# Side-chain substitutions in a minibinder against a flotillin-like protein

The starting design was an 82-residue minibinder whose third strand paired with a strand of its target, a flotillin-like protein from flowering plants (Mesangiospermae), possibly just one domain of it. All structures here were modeled, so every effect on binding is a prediction rather than a measurement.

Target: MWYKVASPSEYLVITGVGISDIRLAKKGWILPGQSCSVFDVSPVNYTFEVQAMSAEKLPFVLPAVFTIGPRVDDEQSLFRYAKLISPHDKLSSHVKELVQGIIEGETRVLAASMTMEEIFKGTKDFKQEVFGKVQLELNQFGLLIYNANVKQLVDVPGP

Starting binder: ESAWLRRERRLPREDRAAFLEESERQYRRQGYDPDLSDHLDQEVDVYELEDEDFITKVVRFTNAEGDEVFYFYTARRGEENQ

Folding the sequences together gives this model.
């Protein structure tokens, strides 16, 4: 049994005896039969070059850098995020794979329903639709897109 | 399941400053402290997205080179008033 206090940017994730799921705390006693891990709630930058095709099957690339992290001011969101990471000790790799899959999936699905002209000429609407859908999916995991830095879409010649 | 409500508007310069100050306050509450002052002279567009639980405001800034930055501010319904 010992007392632990989390750093300002961290939370304690406590599991084990007497805890049915997980318990989040900034501080507290860790009892015999319990485990405690620490997770950082600071946002993380993810760099992606998402490749997709239009309805015409013409390829393009969406290069973007996303800053994503948990919503710490919403207890339910923070709990969902903690449940996402608590089975794994390597936080950034697991979260990156999840985020990448969501971004790629939403981008590819939307692009497949639009012509290249609609995607490039209406790029404001395409990007907003994709990012909005991504944010809605990330809400299930307690994640917030803080910002996305987007270069212009890149037209890819052929095959 | 989700309803999407989109709005596009341009902010007058005075309103941009107020918006950026509010955005910085919201980010600080979330433990993220970006410097948004560079956006005061950039072109800005504002969009809103809604679902059952959240209202998300998406703010796009465009610099002179055409690079875009999207900022997201998500509030639980009933807490969106700032």
């Amino acid at each position: 049994m010992w007392y632990k206090v989390a750093s300002p940017s961290e939370y304690l994730v406590i599991t084990g005896v007497g805890i049915s799921d997980i318990r989040l705390a900034k501080k507290g006693w860790i009892l015999p039969g319990q485990s405690c891990s620490v997770f950082d709630v600071s946002p993380v930058n993810y760099t992606f070059e998402v490749q997709a095709m239009s309805a015409e099957k013409l390829p393009f690339v969406l290069p973007a850098v996303f800053t994503i992290g948990p919503r710490v001011d919403d207890e339910q969101s923070l709990f969902r995020y903690a449940k996402l990471i608590s089975p794994h000790d390597k936080l950034s790799s697991h979260v990156k794979e999840l985020v990448q899959g969501i971004i790629e999936g939403e981008t590819r699905v939307l692009a497949a329903s639009m012509t290249m002209e609609e995607i490039f000429k209406g790029t404001k609407d395409f990007k907003q639709e994709v990012f909005g859908k991504v944010q809605l999916e990330l809400n299930q995991f307690g994640l917030l897109i803080y910002n996305a830095n987007v270069k212009q879409l890149v037209d890819v010649p052929g095959p | 399941e989700s309803a999407w409500l989109r709005r596009e508007r341009r902010l007058p310069r005075e309103d941009r400053a107020a918006f950026l100050e509010e955005s910085e306050r919201q980010y600080r509450r979330q433990g993220y402290d970006p410097d948004l002052s560079d956006h005061l002279d950039q072109e800005v567009d504002v969009y809103e997205l809604e679902d059952e639980d959240f209202i998300t405001k998406v703010v796009r800034f465009t610099n002179a080179e055409g690079d875009e930055v999207f900022y997201f501010y998500t509030a639980r319904r009933g807490e969106e008033n700032q």

Binder E68, F70 and F72 made backbone hydrogen bonds with target V150, A148 and Y146, and both phenylalanines rested against target F131 on an adjacent helix. Binder Y47, L49, D51 and F54 lined that helix, while binder Y27, Q30 and Y32 gathered around target Y146.

Each candidate was built on the best design so far, called the template, and compared with it.

## T74Q

T74Q scored above the starting design and became the template. On the binder's third strand, threonine had offered only a backbone hydrogen bond to target R71. Glutamine kept it, added side-chain hydrogen bonds to target R71 and N139, and lay against R71 and L144. Its extra length probably brought a neutral amide within reach of these polar partners.

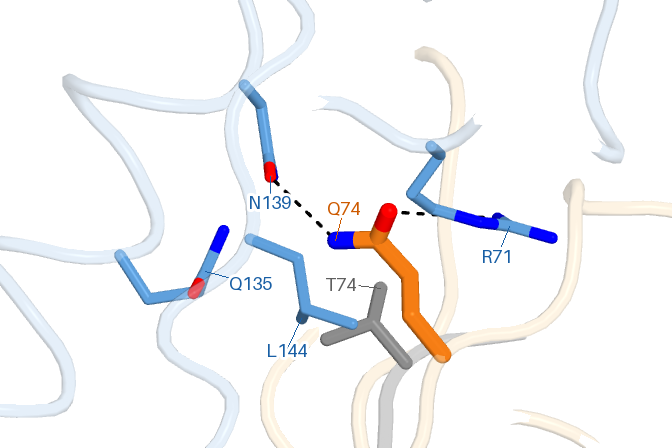
T74Q beside target R71, Q135, N139 and L144, with the old side chain gray, the new one orange and target residues blue. Throughout, dashed lines are the polar contacts of just the one model drawn; the discussion ignores those that don't recur across predictions.

## D53E

D53E gave a predicted gain and was kept. Either acid in this binder loop formed a salt bridge with target R80, so the contacts do not readily explain the gain. Elsewhere, binder R60 acquired a hydrogen bond to target Q128, and binder D67 lost its salt bridge with target K151.

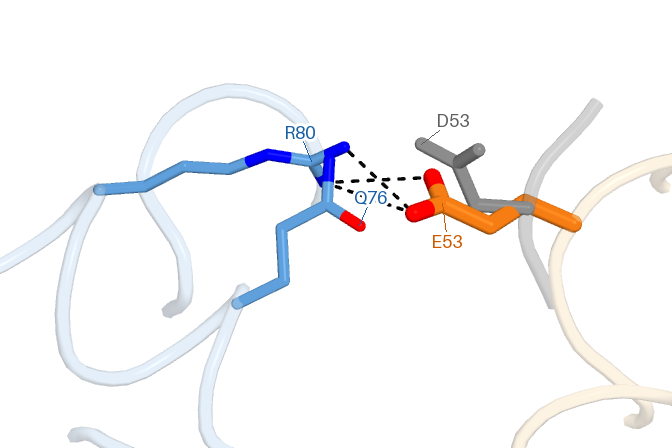
D53E with target Q76 and R80.

## Y27Q and V69S

Together, Y27Q and V69S scored above the template, and both were carried forward. In the binder's first helix, Q27 retained the hydrogen bond to the backbone of target Y146 without tyrosine's packing. On the third strand, S69 hydrogen-bonded to target N149, which valine had merely leaned on. A hydroxyl plausibly suits that amide better, but neither substitution was tested alone.

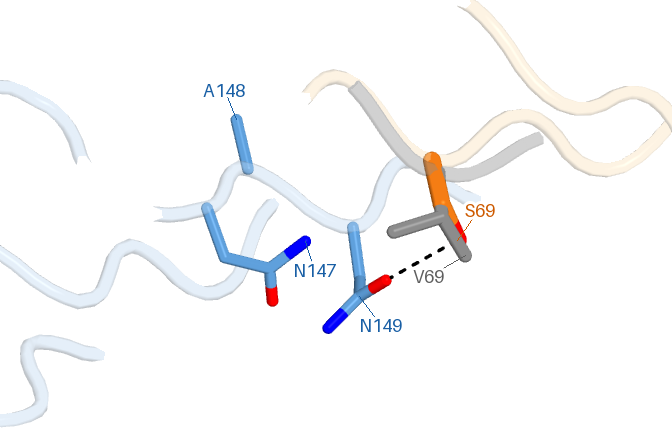
V69S with target N147, A148 and N149.

## Y71F and Q74W

Pairing Y71F with Q74W brought a large predicted loss. Binder position 71 contacted target N147 with either ring. Tryptophan at 74 spread over target R71, D73, D74 and L144 but gave up the hydrogen bonds to R71 and N139. Binder Q27 and Q30 also lost hydrogen bonds to the target backbone. The bulky indole seems the likelier cause, though the pair was never separated.

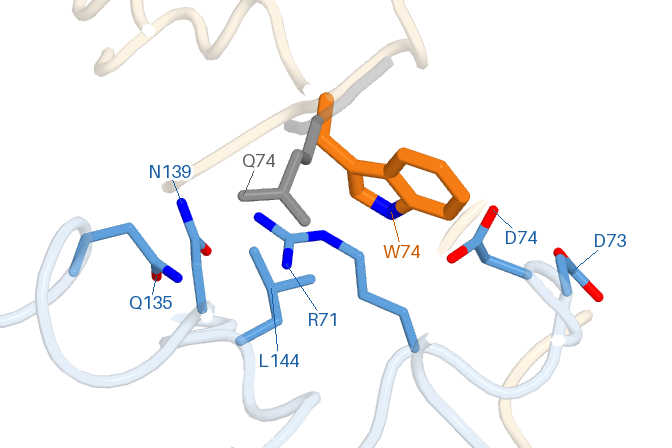
Q74W among target R71, D73, D74, N139 and L144.

## F70I

F70I scored below the template. From the third strand, phenylalanine had reached target K127, Q128, F131 and V150. Isoleucine preserved the backbone pairing with target A148, but its side chain met only F131. A shorter, branched group apparently could not fill the space between the target's helix and strand.

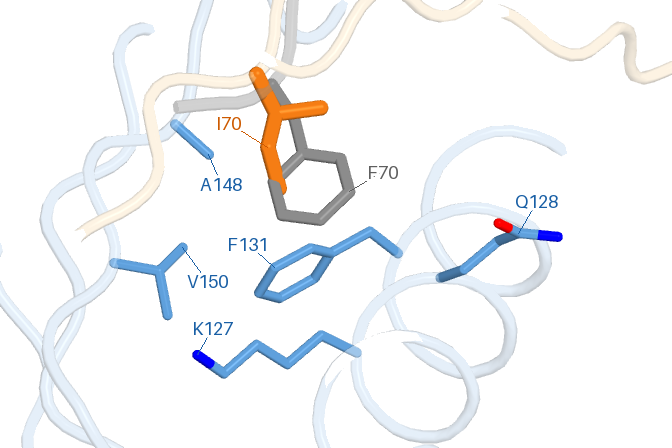
F70I with target K127, Q128, F131, A148 and V150.

## F72W

A large predicted loss followed F72W. Tryptophan kept this third-strand position's contacts with target F131, Q135 and I145 and added others along the strand from L144 to A148. However, binder Q30 lost its hydrogen bonds to target V72 and Y146, as did binder D51 to target N139. The larger ring may have gained its contacts by displacing other parts of the binder.

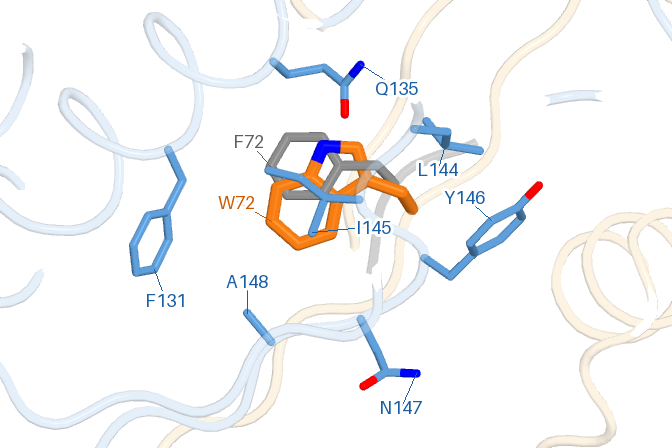
F72W with target F131, Q135 and L144 through A148.

## R6Q and Q74H

The candidate carrying R6Q and Q74H scored far below the template. Binder loop position 6 had no lasting target contact in either design. Histidine at 74 exchanged the hydrogen bonds to target R71 and N139 for one to the I145 backbone, while binder Q27 and Q30 lost their hydrogen bonds to the target. This points toward position 74 without isolating it.

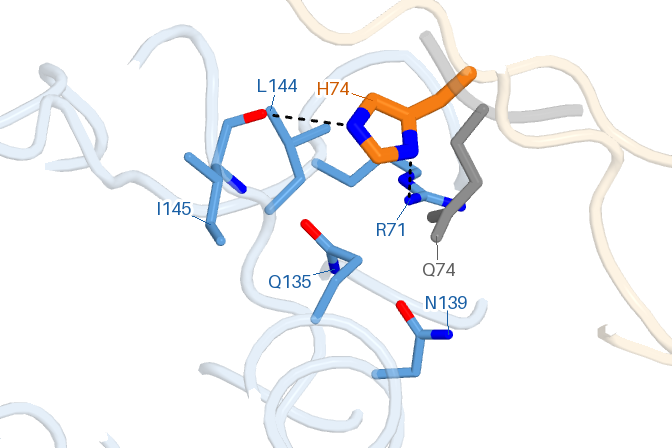
Q74H with target R71, Q135, N139, L144 and I145.

## R6L and F70H

R6L with F70H produced a large predicted loss, and the binder sat differently on the target. Leucine at 6 found no steady partner. Histidine at 70 hydrogen-bonded to target K127, left F131, and paired its backbone with V150 instead of A148. A polar ring probably fitted this largely hydrophobic site poorly, although R6L may have contributed.

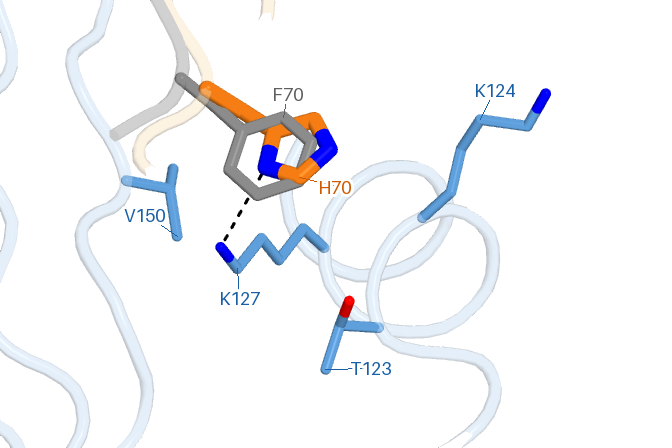
F70H with target T123, K124, K127 and V150, the old binder overlaid on the new pose.

## Y32F

Y32F came in below the template. Tyrosine in this binder loop had touched target P43, T67 and Y146, whereas phenylalanine retained only T67. The hydroxyl made no hydrogen bond to the target in the template, but it may have helped seat the ring.

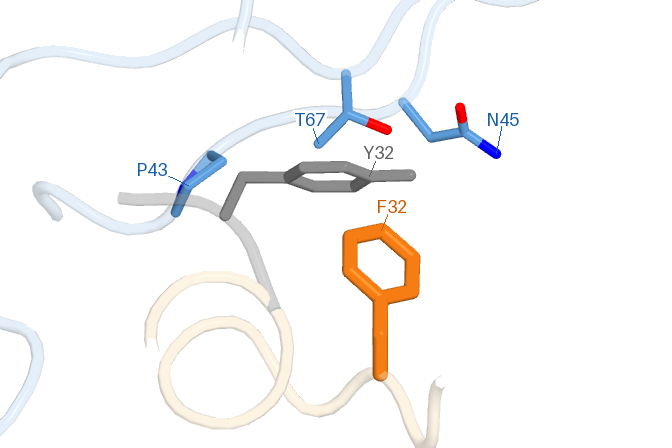
Y32F with target P43, N45 and T67, the old binder overlaid on the new pose.

## F70A

F70A caused a large predicted loss. The binder could no longer be placed reliably, so its new contacts were unknown. Alanine removed the ring that had spanned target K127, Q128, F131 and V150. Alongside the milder loss with isoleucine, this suggests that the ring's hydrophobic bulk anchored the strand.

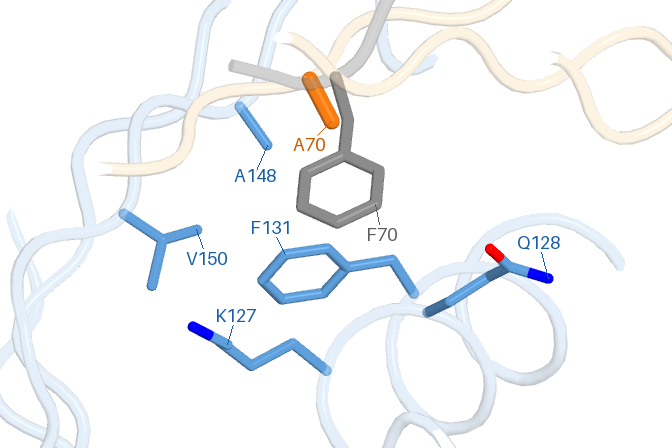
F70A overlaid on the earlier design's pose, with target K127, Q128, F131, A148 and V150.

## Q30A

With Q30A, the design scored below the template. Alanine in the first helix still touched target Y146 and also reached P43, but the backbone hydrogen bonds to target V72 and Y146 disappeared. Since alanine has the same backbone groups, glutamine's side chain presumably helped position them.

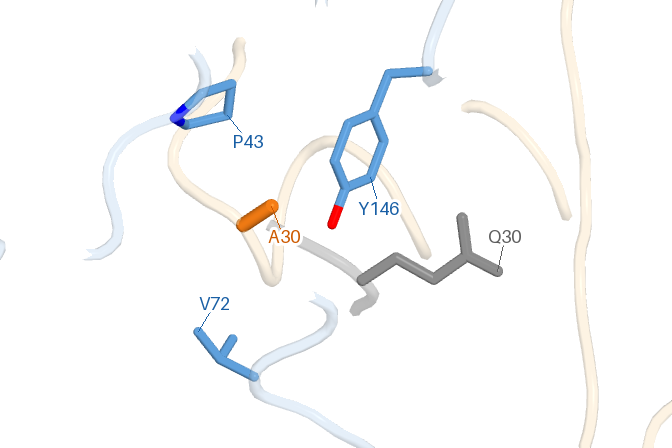
Q30A with target P43, V72 and Y146, the old binder overlaid on the new pose.

## F54K and F72V

Combining F54K and F72V led to a large predicted loss. On the second strand, a ring resting on target N139 became a positive charge near target R71. Valine at 72 stayed against the target strand but lost F131 and Q135 on the helix. Charge repulsion, reduced packing or both could have been responsible.

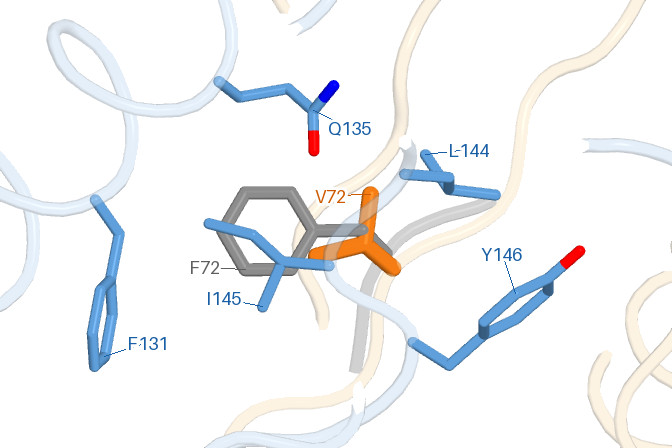
F72V with target F131, Q135, L144, I145 and Y146.

## Q30H

Q30H was a predicted loss. Histidine only grazed target D73 and Y146, and the backbone hydrogen bonds to target V72 and Y146 vanished again. Binder Q27 lost its bond to target Y146 too. Like alanine, the ring seemed unable to seat this helix as glutamine had.

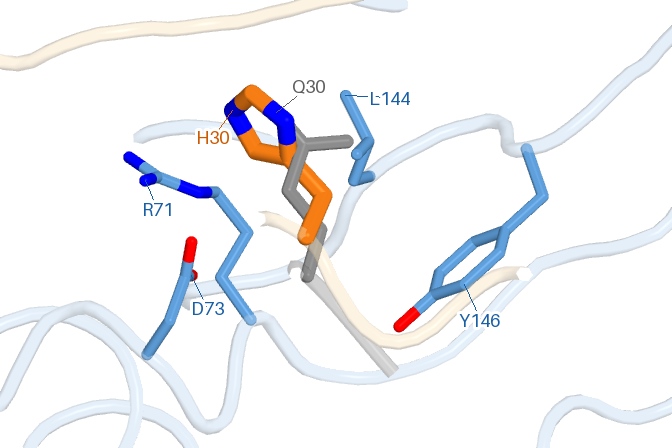
Q30H with target R71, D73, L144 and Y146.

## Q74R

Q74R scored far below the template. Arginine kept the backbone hydrogen bond to target R71, the bond to N139 and the contact with L144, and even added a bond to target S77. But it replaced glutamine's side-chain bond to R71 with a nearby like charge, and repulsion or crowding probably outweighed the addition.

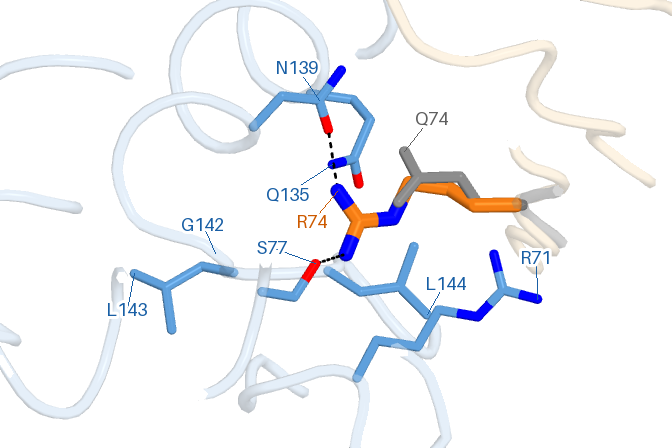
Q74R with target R71, S77, N139 and L144.

## E1D and D51Y

E1D and D51Y together yielded a predicted gain and were kept. Binder D1 brushed target E129, where glutamate had made no steady contact. On the first strand, Y51 remained against target L136 but gave up aspartate's hydrogen bond to N139. Elsewhere, binder R29 gained a salt bridge with target D73, and binder Q74 lost its backbone bond to target R71. An aromatic ring may suit leucine better than a carboxylate does, though neither substitution can be credited alone.

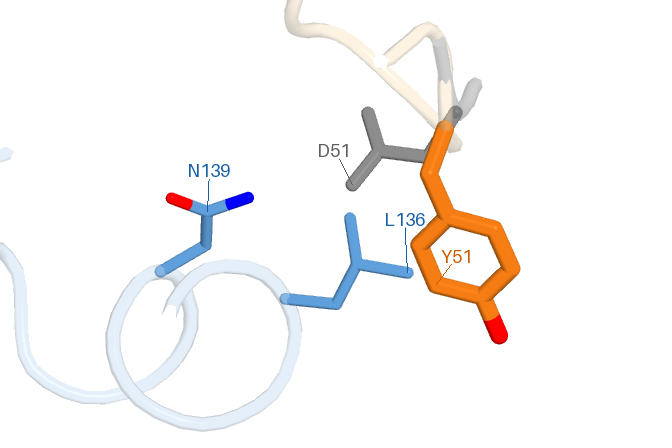
D51Y with target L136 and N139.

## The resulting design and what the target favors

The best design carried E1D, Y27Q, D51Y, D53E, V69S and T74Q. It scored far above the start, with a confidently predicted interface.

Final binder: DSAWLRRERRLPREDRAAFLEESERQQRRQGYDPDLSDHLDQEVDVYELEYEEFITKVVRFTNAEGDESFYFYQARRGEENQ

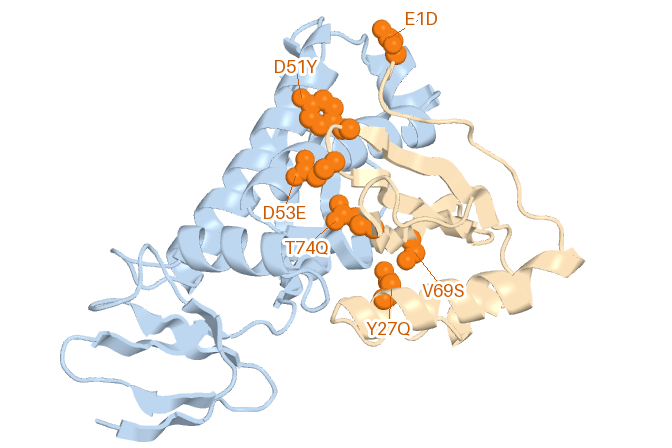
The final complex, with the target pale blue, the binder pale orange and side chains that differ from the start as orange spheres.

The predictions favor a binder strand paired with target Y146 through V150, with phenylalanines at binder positions 70 and 72 against target F131. Around that core, they favor binder Q74 near target R71 and N139, binder Q30 and Y32 around target Y146, and glutamate at binder position 53 facing target R80. Binder Q27, S69 and Y51, beside target Y146, N149 and L136 respectively, have support only from paired substitutions.

They disfavor shrinking binder F70, enlarging F72, removing the hydroxyl of Y32, or replacing Q30 with alanine or histidine. Candidates with a new positive charge near target R71, or an aromatic ring at binder position 74, also scored far lower. Extra contacts at one position did not bring a predicted gain when the binder's first helix lost its hydrogen bonds to the target.